User: What is the target?

Advisor: It is a cupin type-2 domain-containing protein from Novosphingobium endophyticum.

User: Here is its sequence: MPRSDALDFPRGGIQARYIELPKDELLAVYLQQGIPGHDAQGFHRTGTLDLVLLLEGRLRLLLDEGEVVLEPGDVVVQRDTNHAWRAGDDPARCFVVVSRPEDLP

The starting binder is this nanobody: QVQLQESGGGLVQAGGSLRLSCAASGTNFIFDAMGWYRQAPGKERELVAGINNNGGTAYADSVKSRFTISRDNAKNTVYLQMNSLKPEDTAVYYCAAIEGDYFYDTYWGQGTQVTVSS

The two are predicted to dock like this:
């Protein structure tokens, strides 16, 4: 089944899933094509609250001011920020919970 | 439900060529980027080549000018043409694909063995 339903649930709803973010080299190929809503470095906003648990690999959450570095077992909550993800040299396997709160755009 | 199936691997003498194919099934969407990784015994999996929907590509330095990635979106298939093969190209080759505007989720194939004899 396509994953197009990641953001097509009602406000107040929650989705949870496992994902694997690509290593930076493949992500760069993806970003070269110019993704609507993203800048050249992959910064974007989603109108969501994202809980991200890192299971395997390394992961950085880049923000307008600074970054958060995750090790396996760490959790971060992204609250509708302008952000970008970086897995570095290896893919990062995560469990994510995504919410569309009533009070976000 | 999404499946990536590699084919075209095998045994080849140094200096020879192989063409790998990776067909995607179980989805109605064209992947935003596809690529080939390889993993030799005792080594980490490395990106060999990637291609996006607009024809943008990237290659590992070790394979530049010898390997060419291409895609046929009508067939939902990515190809890796490997020329001038060397014993150090021996590895399991994996197809990878990225899907989605909001999650950069990655799908993997089962892998196909490429063995280059001297």
């Amino acid at each position: 089944m396509p994953r197009s339903d990641a953001l097509d649930f009602p406000r107040g709803g929650i989705q949870a899933r496992y994902i694997e973010l690509p290593k930076d080299e493949l992500l760069a190929v993806y970003l070269q094509q110019g993704i609507p809503g993203h800048d050249a470095q992959g910064f974007h906003r989603t109108g969501t609250l994202d809980l991200v648990l890192l299971l395997e690999g390394r992961l950085r959450l880049l923000l307008d001011e600074g970054e958060v570095v995750l090790e396996p077992g760490d959790v971060v909550v992204q609250r509708d920020t302008n952000h970008a993800w970086r897995a570095g040299d290896d893919p990062a396997r995560c469990f994510v919970v995504v919410s569309r709160p009533e009070d976000l755009p | 439900q999404v499946q990536l199936q590699e084919s075209g691997g095998g045994l080849v003498q140094a200096g020879g060529s192989l063409r790998l194919s990776c067909a995607a099934s179980g989805t109605n969407f064209i992947f935003d980027a596809m690529g080939w990784y390889r993993q030799a015994p005792g080594k980490e999996r490395e990106l060999v080549a990637g291609i996006n929907n607009n024809g943008g590509t990237a290659y590992a330095d070790s394979v530049k000018s010898r390997f060419t990635i291409s895609r046929d979106n009508a067939k939902n298939t990515v190809y890796l043409q490997m020329n001038s093969l060397k014993p150090e190209d021996t590895a399991v080759y994996y197809c990878a694909a990225i899907e989605g505007d909001y999650f950069y989720d990655t799908y993997w194939g089962q892998g196909t063995q490429v063995t280059v004899s001297s």

Where does it sit?

Advisor: It is modelled against the target's helix around L26 and Y30, and strand residues including I19, E20 and V96. Numbering is sequential along each chain, without an antibody scheme. All structures and outcomes here are computed, and none has experimental support.

User: Take the best design so far as the template, with every substitution on the binder. How does N54->T with I98->K compare?

Advisor: It is predicted to bind far worse, with no reliable pose. In the template, CDR2's N54 hydrogen-bonds to the backbone of target Q33, and CDR3's I98 rests against target P22, L26 and Y30. Burying lysine's charge there is probably costly, though either substitution could contribute.

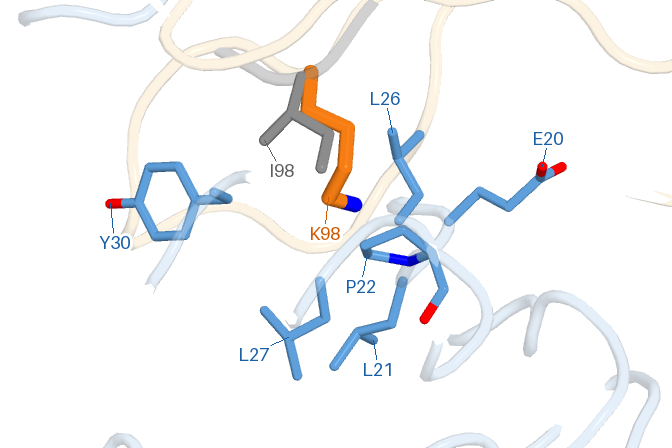
I98->K is overlaid on the template's pose near target P22, L26 and Y30, with the old side chain gray, the new orange and target residues blue. Dashes in these pictures mark polar contacts in a single prediction; some don't hold up in repeat predictions, and the text doesn't count them.

User: Does I98->Q with Y107->F strengthen binding?

Advisor: No, predicted binding gets much weaker, and the pose is uncertain. Binder Y107 has no persistent target contact, so suspicion falls on placing polar glutamine in I98's hydrophobic patch.

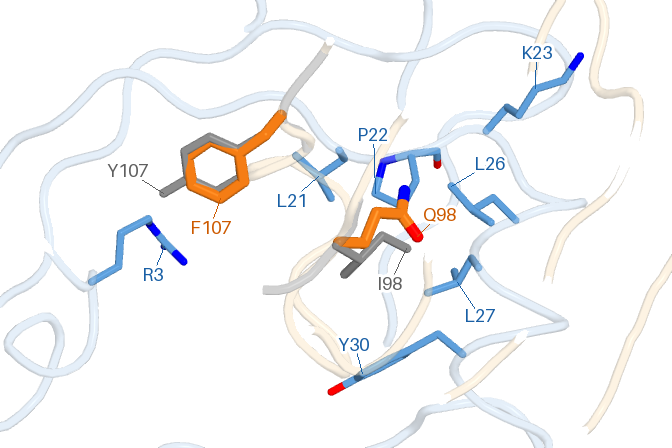
I98->Q and Y107->F are overlaid on the template's pose near target R3, P22, L26 and Y30.

User: Does A33->V with F103->I compromise binding?

Advisor: Yes, the prediction is worse. In CDR1, valine keeps alanine's contact with target Y30 and adds L26 and V29, but binder D32 loses its backbone hydrogen bond to target Q33. In CDR3, isoleucine keeps target I19 and V96 while trading V98 for L21. It may fill this pocket less well than a ring, but the two effects are inseparable.

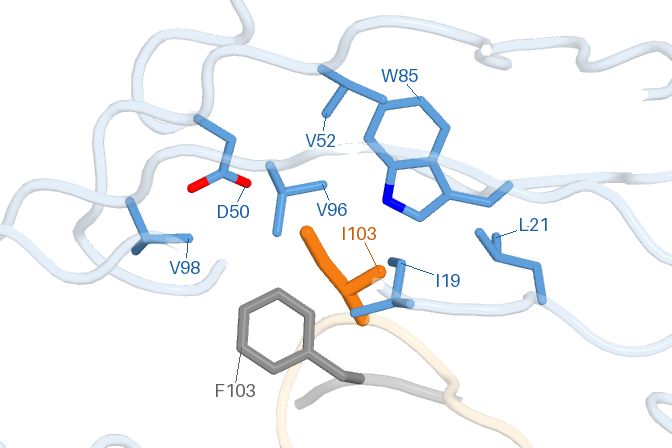
F103->I is shown among target I19, L21, V96 and V98.

User: How does Y104->K compare?

Advisor: Binding is expected to be far worse, with no dependable placement. Binder Y104 lies against target P22, L27, Y30 and H38, and hydrogen-bonds to H38. Flexible, charged lysine presumably cannot replace that broad aromatic surface.

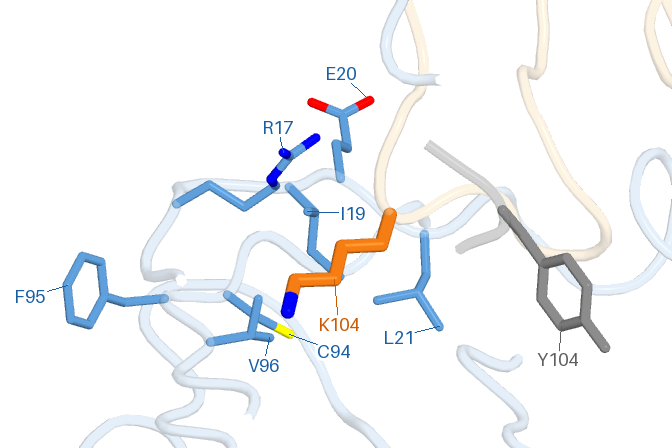
Y104->K is overlaid on the template's pose, with target I19, L21 and V96 drawn.

User: Does N53->S with F103->D strengthen binding?

Advisor: No, predicted binding weakens and the pose is unresolved. Binder N53 bonds to target Q33 through backbone, which serine could preserve. The likelier problem is a carboxylate replacing F103 among the target's hydrophobic side chains.

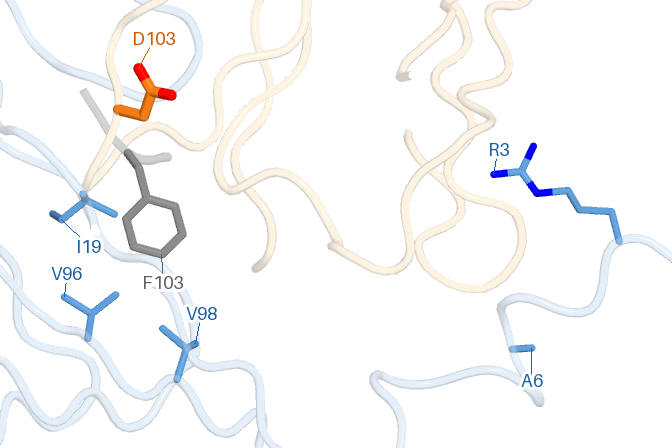
F103->D is shown with target I19, V96 and V98.

User: Does E99->L with T106->E compromise binding?

Advisor: Yes, severely in the prediction, leaving no trustworthy pose. Binder E99 has no consistent target contact, while T106 pairs backbone to backbone with target E20. A glutamate there might repel E20, although E99->L could also matter.

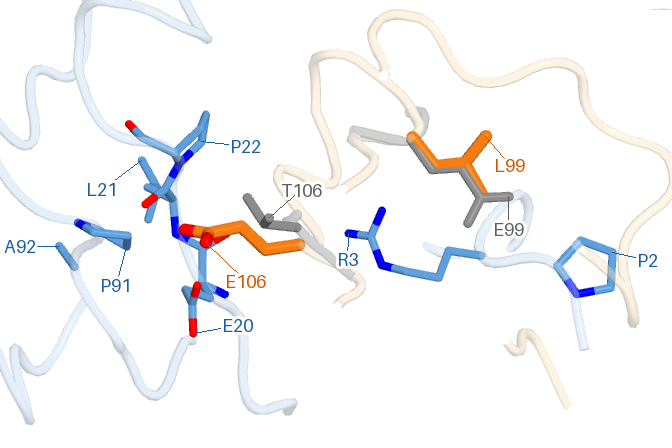
T106->E and E99->L are overlaid on the template's pose near target R3, E20 and P22.

User: How does D32->N compare?

Advisor: It is predicted to bind better and becomes the template. Binder D32 touches target Y30 and makes a backbone hydrogen bond to Q33, whereas asparagine only grazes Q33. Elsewhere, binder F31 and D101 gain backbone hydrogen bonds to target Q33 and H38, respectively. Removing the charge may let the loops settle differently.

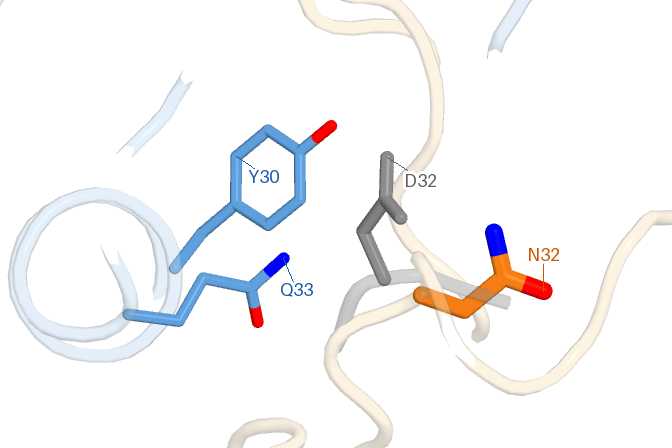
D32->N is shown beside target Y30 and Q33.

User: Does N53->D with I98->Y strengthen binding?

Advisor: No, computed binding falls sharply, without a credible pose. Tyrosine may be too bulky for I98's place against the target helix, though the new charge beside target Q33 could share the blame.

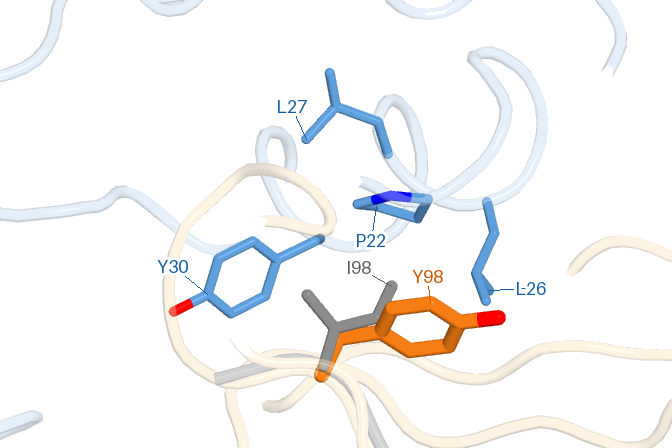
I98->Y is overlaid on the template's pose near target P22, L26 and Y30.

User: Does Y102->P compromise binding?

Advisor: Yes, it is predicted to be weaker. In this template, binder Y102 contacts target A6, L7, T46, T48 and V98, and hydrogen-bonds to T48 and D50. Proline makes only glancing contacts, and binder D101 loses its bond to target H38. Both the missing phenol and a constrained backbone probably hurt.

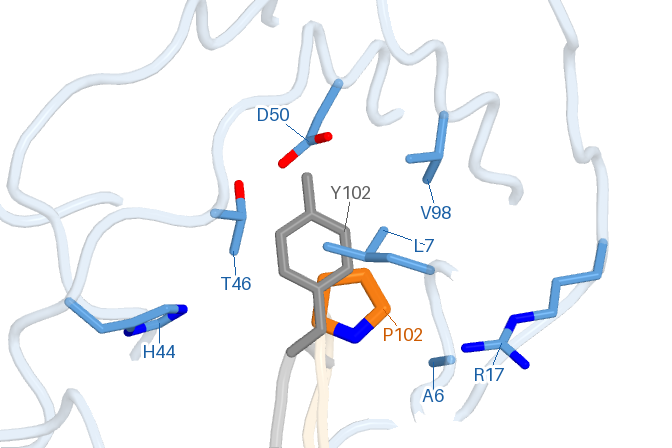
Y102->P is shown near target L7, T46, D50 and V98.

User: How does F31->D with N53->Q compare?

Advisor: Predicted binding is worse. Both positions keep their backbone bonds to target Q33, but binder F31's packing against target R3 disappears. Binder L47 also loses target L26, and D101 its bond to H38. Losing the ring is a plausible cause, though unproven.

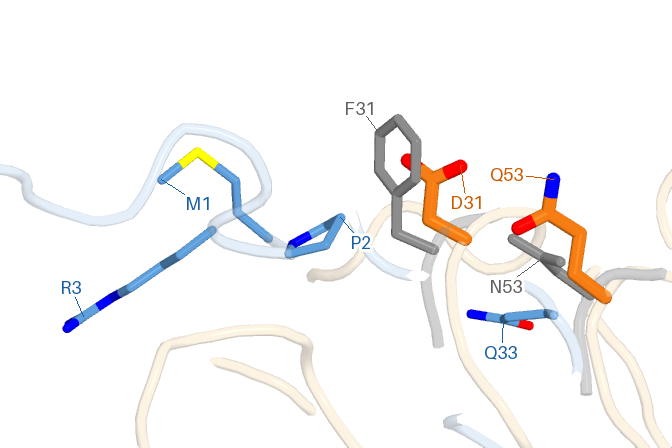
F31->D and N53->Q are shown near target R3 and Q33.

User: Does D105->N with T106->I strengthen binding?

Advisor: No, it is expected to be much weaker, with no settled pose. Both original residues hydrogen-bond to the backbone of target E20, and binder D105 also touches target I19. Isoleucine lacks threonine's hydroxyl and may fit poorly here, but this design cannot separate the substitutions.

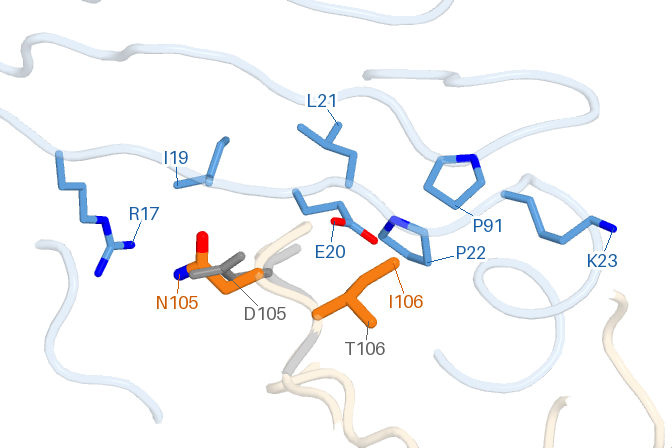
T106->I and D105->N are overlaid on the template's pose near target I19, E20 and P22.

User: Does D101->T with D105->N compromise binding?

Advisor: No, it is a predicted improvement and the new template. Binder T101 keeps the backbone bond to target H38 and adds hydrogen bonds to D5, plausibly helped by removing a like charge. Binder N105 retains aspartate's contacts. Neither substitution earns sole credit, but T106->I now looks the likelier culprit in the previous design.

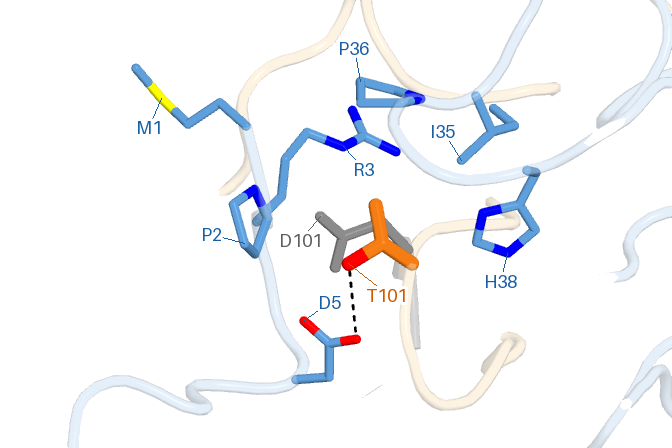
D101->T is shown near target D5 and H38.

User: How does I98->G compare?

Advisor: It is predicted to bind far worse, and its placement is uncertain. Glycine removes the side chain touching target P22, L26 and Y30, probably leaving a cavity and loosening CDR3. This lone substitution shows that I98 matters in the models.

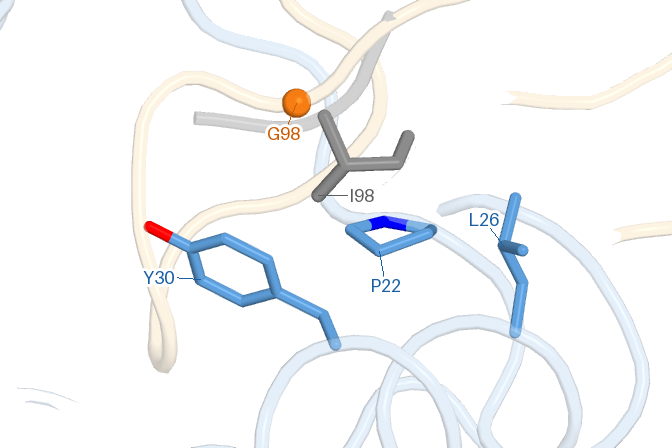
I98->G is overlaid on the template's pose beside target P22, L26 and Y30.

User: Does G56->F with A58->I strengthen binding?

Advisor: Yes, modelled binding strengthens, and both carry forward. In CDR2, glycine scarcely reaches target V29 and Q32, while phenylalanine packs against both. Isoleucine keeps alanine's contact with target E25 and adds V29. Together they probably bury more of the helix face.

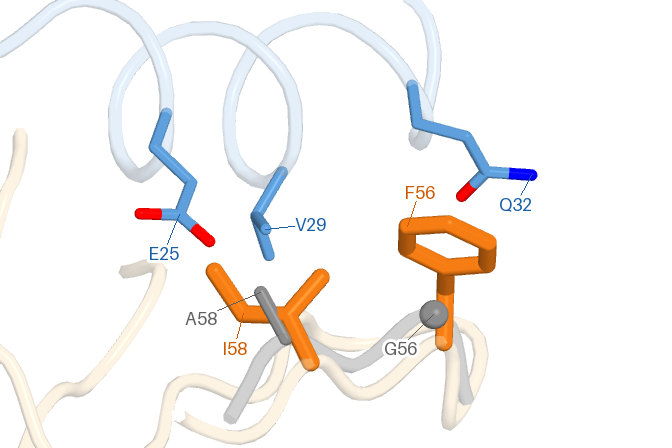
A58->I and G56->F are shown against target E25, V29 and Q32.

User: Does N53->T with T106->L compromise binding?

Advisor: No, the prediction roughly matches the template, which stays. Binder T53 keeps the backbone bond to target Q33. Leucine preserves the backbone pairing with target E20 and adds P22 and P91, perhaps offsetting threonine's lost hydrogen bond and lost backbone bonds to target D5. The hydroxyl thus seems dispensable, so isoleucine's earlier trouble may reflect shape.

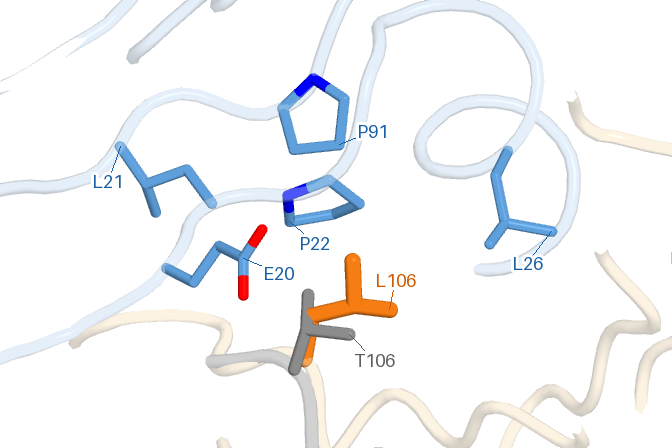
T106->L is shown near target E20, P22 and P91.

User: How does A33->V with F103->L compare?

Advisor: Predicted binding is far worse. Valine again extends from target Y30 to L26 and V29. Binder F103 now touches target I19, D50, V52, W85, V96 and V98, but leucine reaches only I19 and V96, and backbone bonds to target D5 vanish. An underfilled pocket seems likely, though A33->V accompanies both aliphatic replacements and remains a suspect.

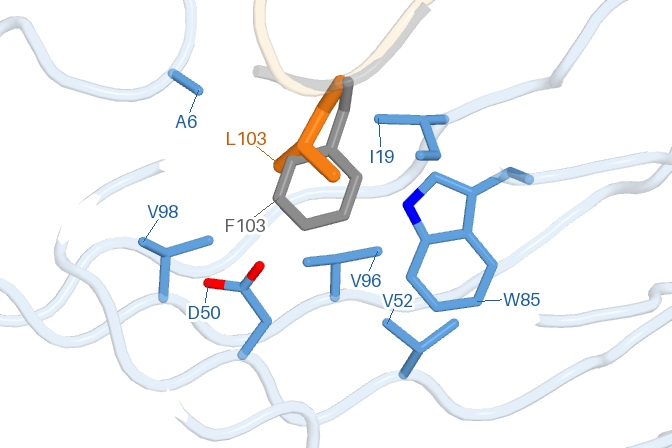
F103->L is shown among target I19, V52, W85, V96 and V98.

User: Which design is best overall?

Advisor: The one carrying D32->N, G56->F, A58->I, D101->T and D105->N. It has a confidently modelled interface and is predicted to bind far better than the start.

Its sequence is: QVQLQESGGGLVQAGGSLRLSCAASGTNFIFNAMGWYRQAPGKERELVAGINNNGFTIYADSVKSRFTISRDNAKNTVYLQMNSLKPEDTAVYYCAAIEGTYFYNTYWGQGTQVTVSS

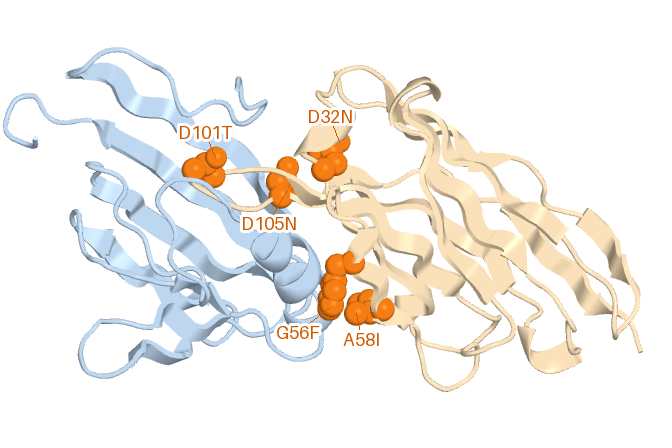
The final complex shows the target in pale blue, the binder in pale orange and side chains changed from the start as orange spheres.

User: What does this target want from a binder?

Advisor: The predictions favor a CDR3 with isoleucine at 98 against target P22, L26 and Y30, and aromatics at 102, 103 and 104, with F103 in the pocket around target I19 and V96. Binder 106 should keep its backbone pairing with target E20, as threonine and leucine do. Larger hydrophobic residues at binder 56 and 58 together suit the helix around target V29. Neutral polar residues are favored at binder 32 and, as a pair, at 101 and 105.

The models argue against charge in the hydrophobic patches, shrinking or enlarging I98, proline at 102, and giving up the CDR3 aromatic rings.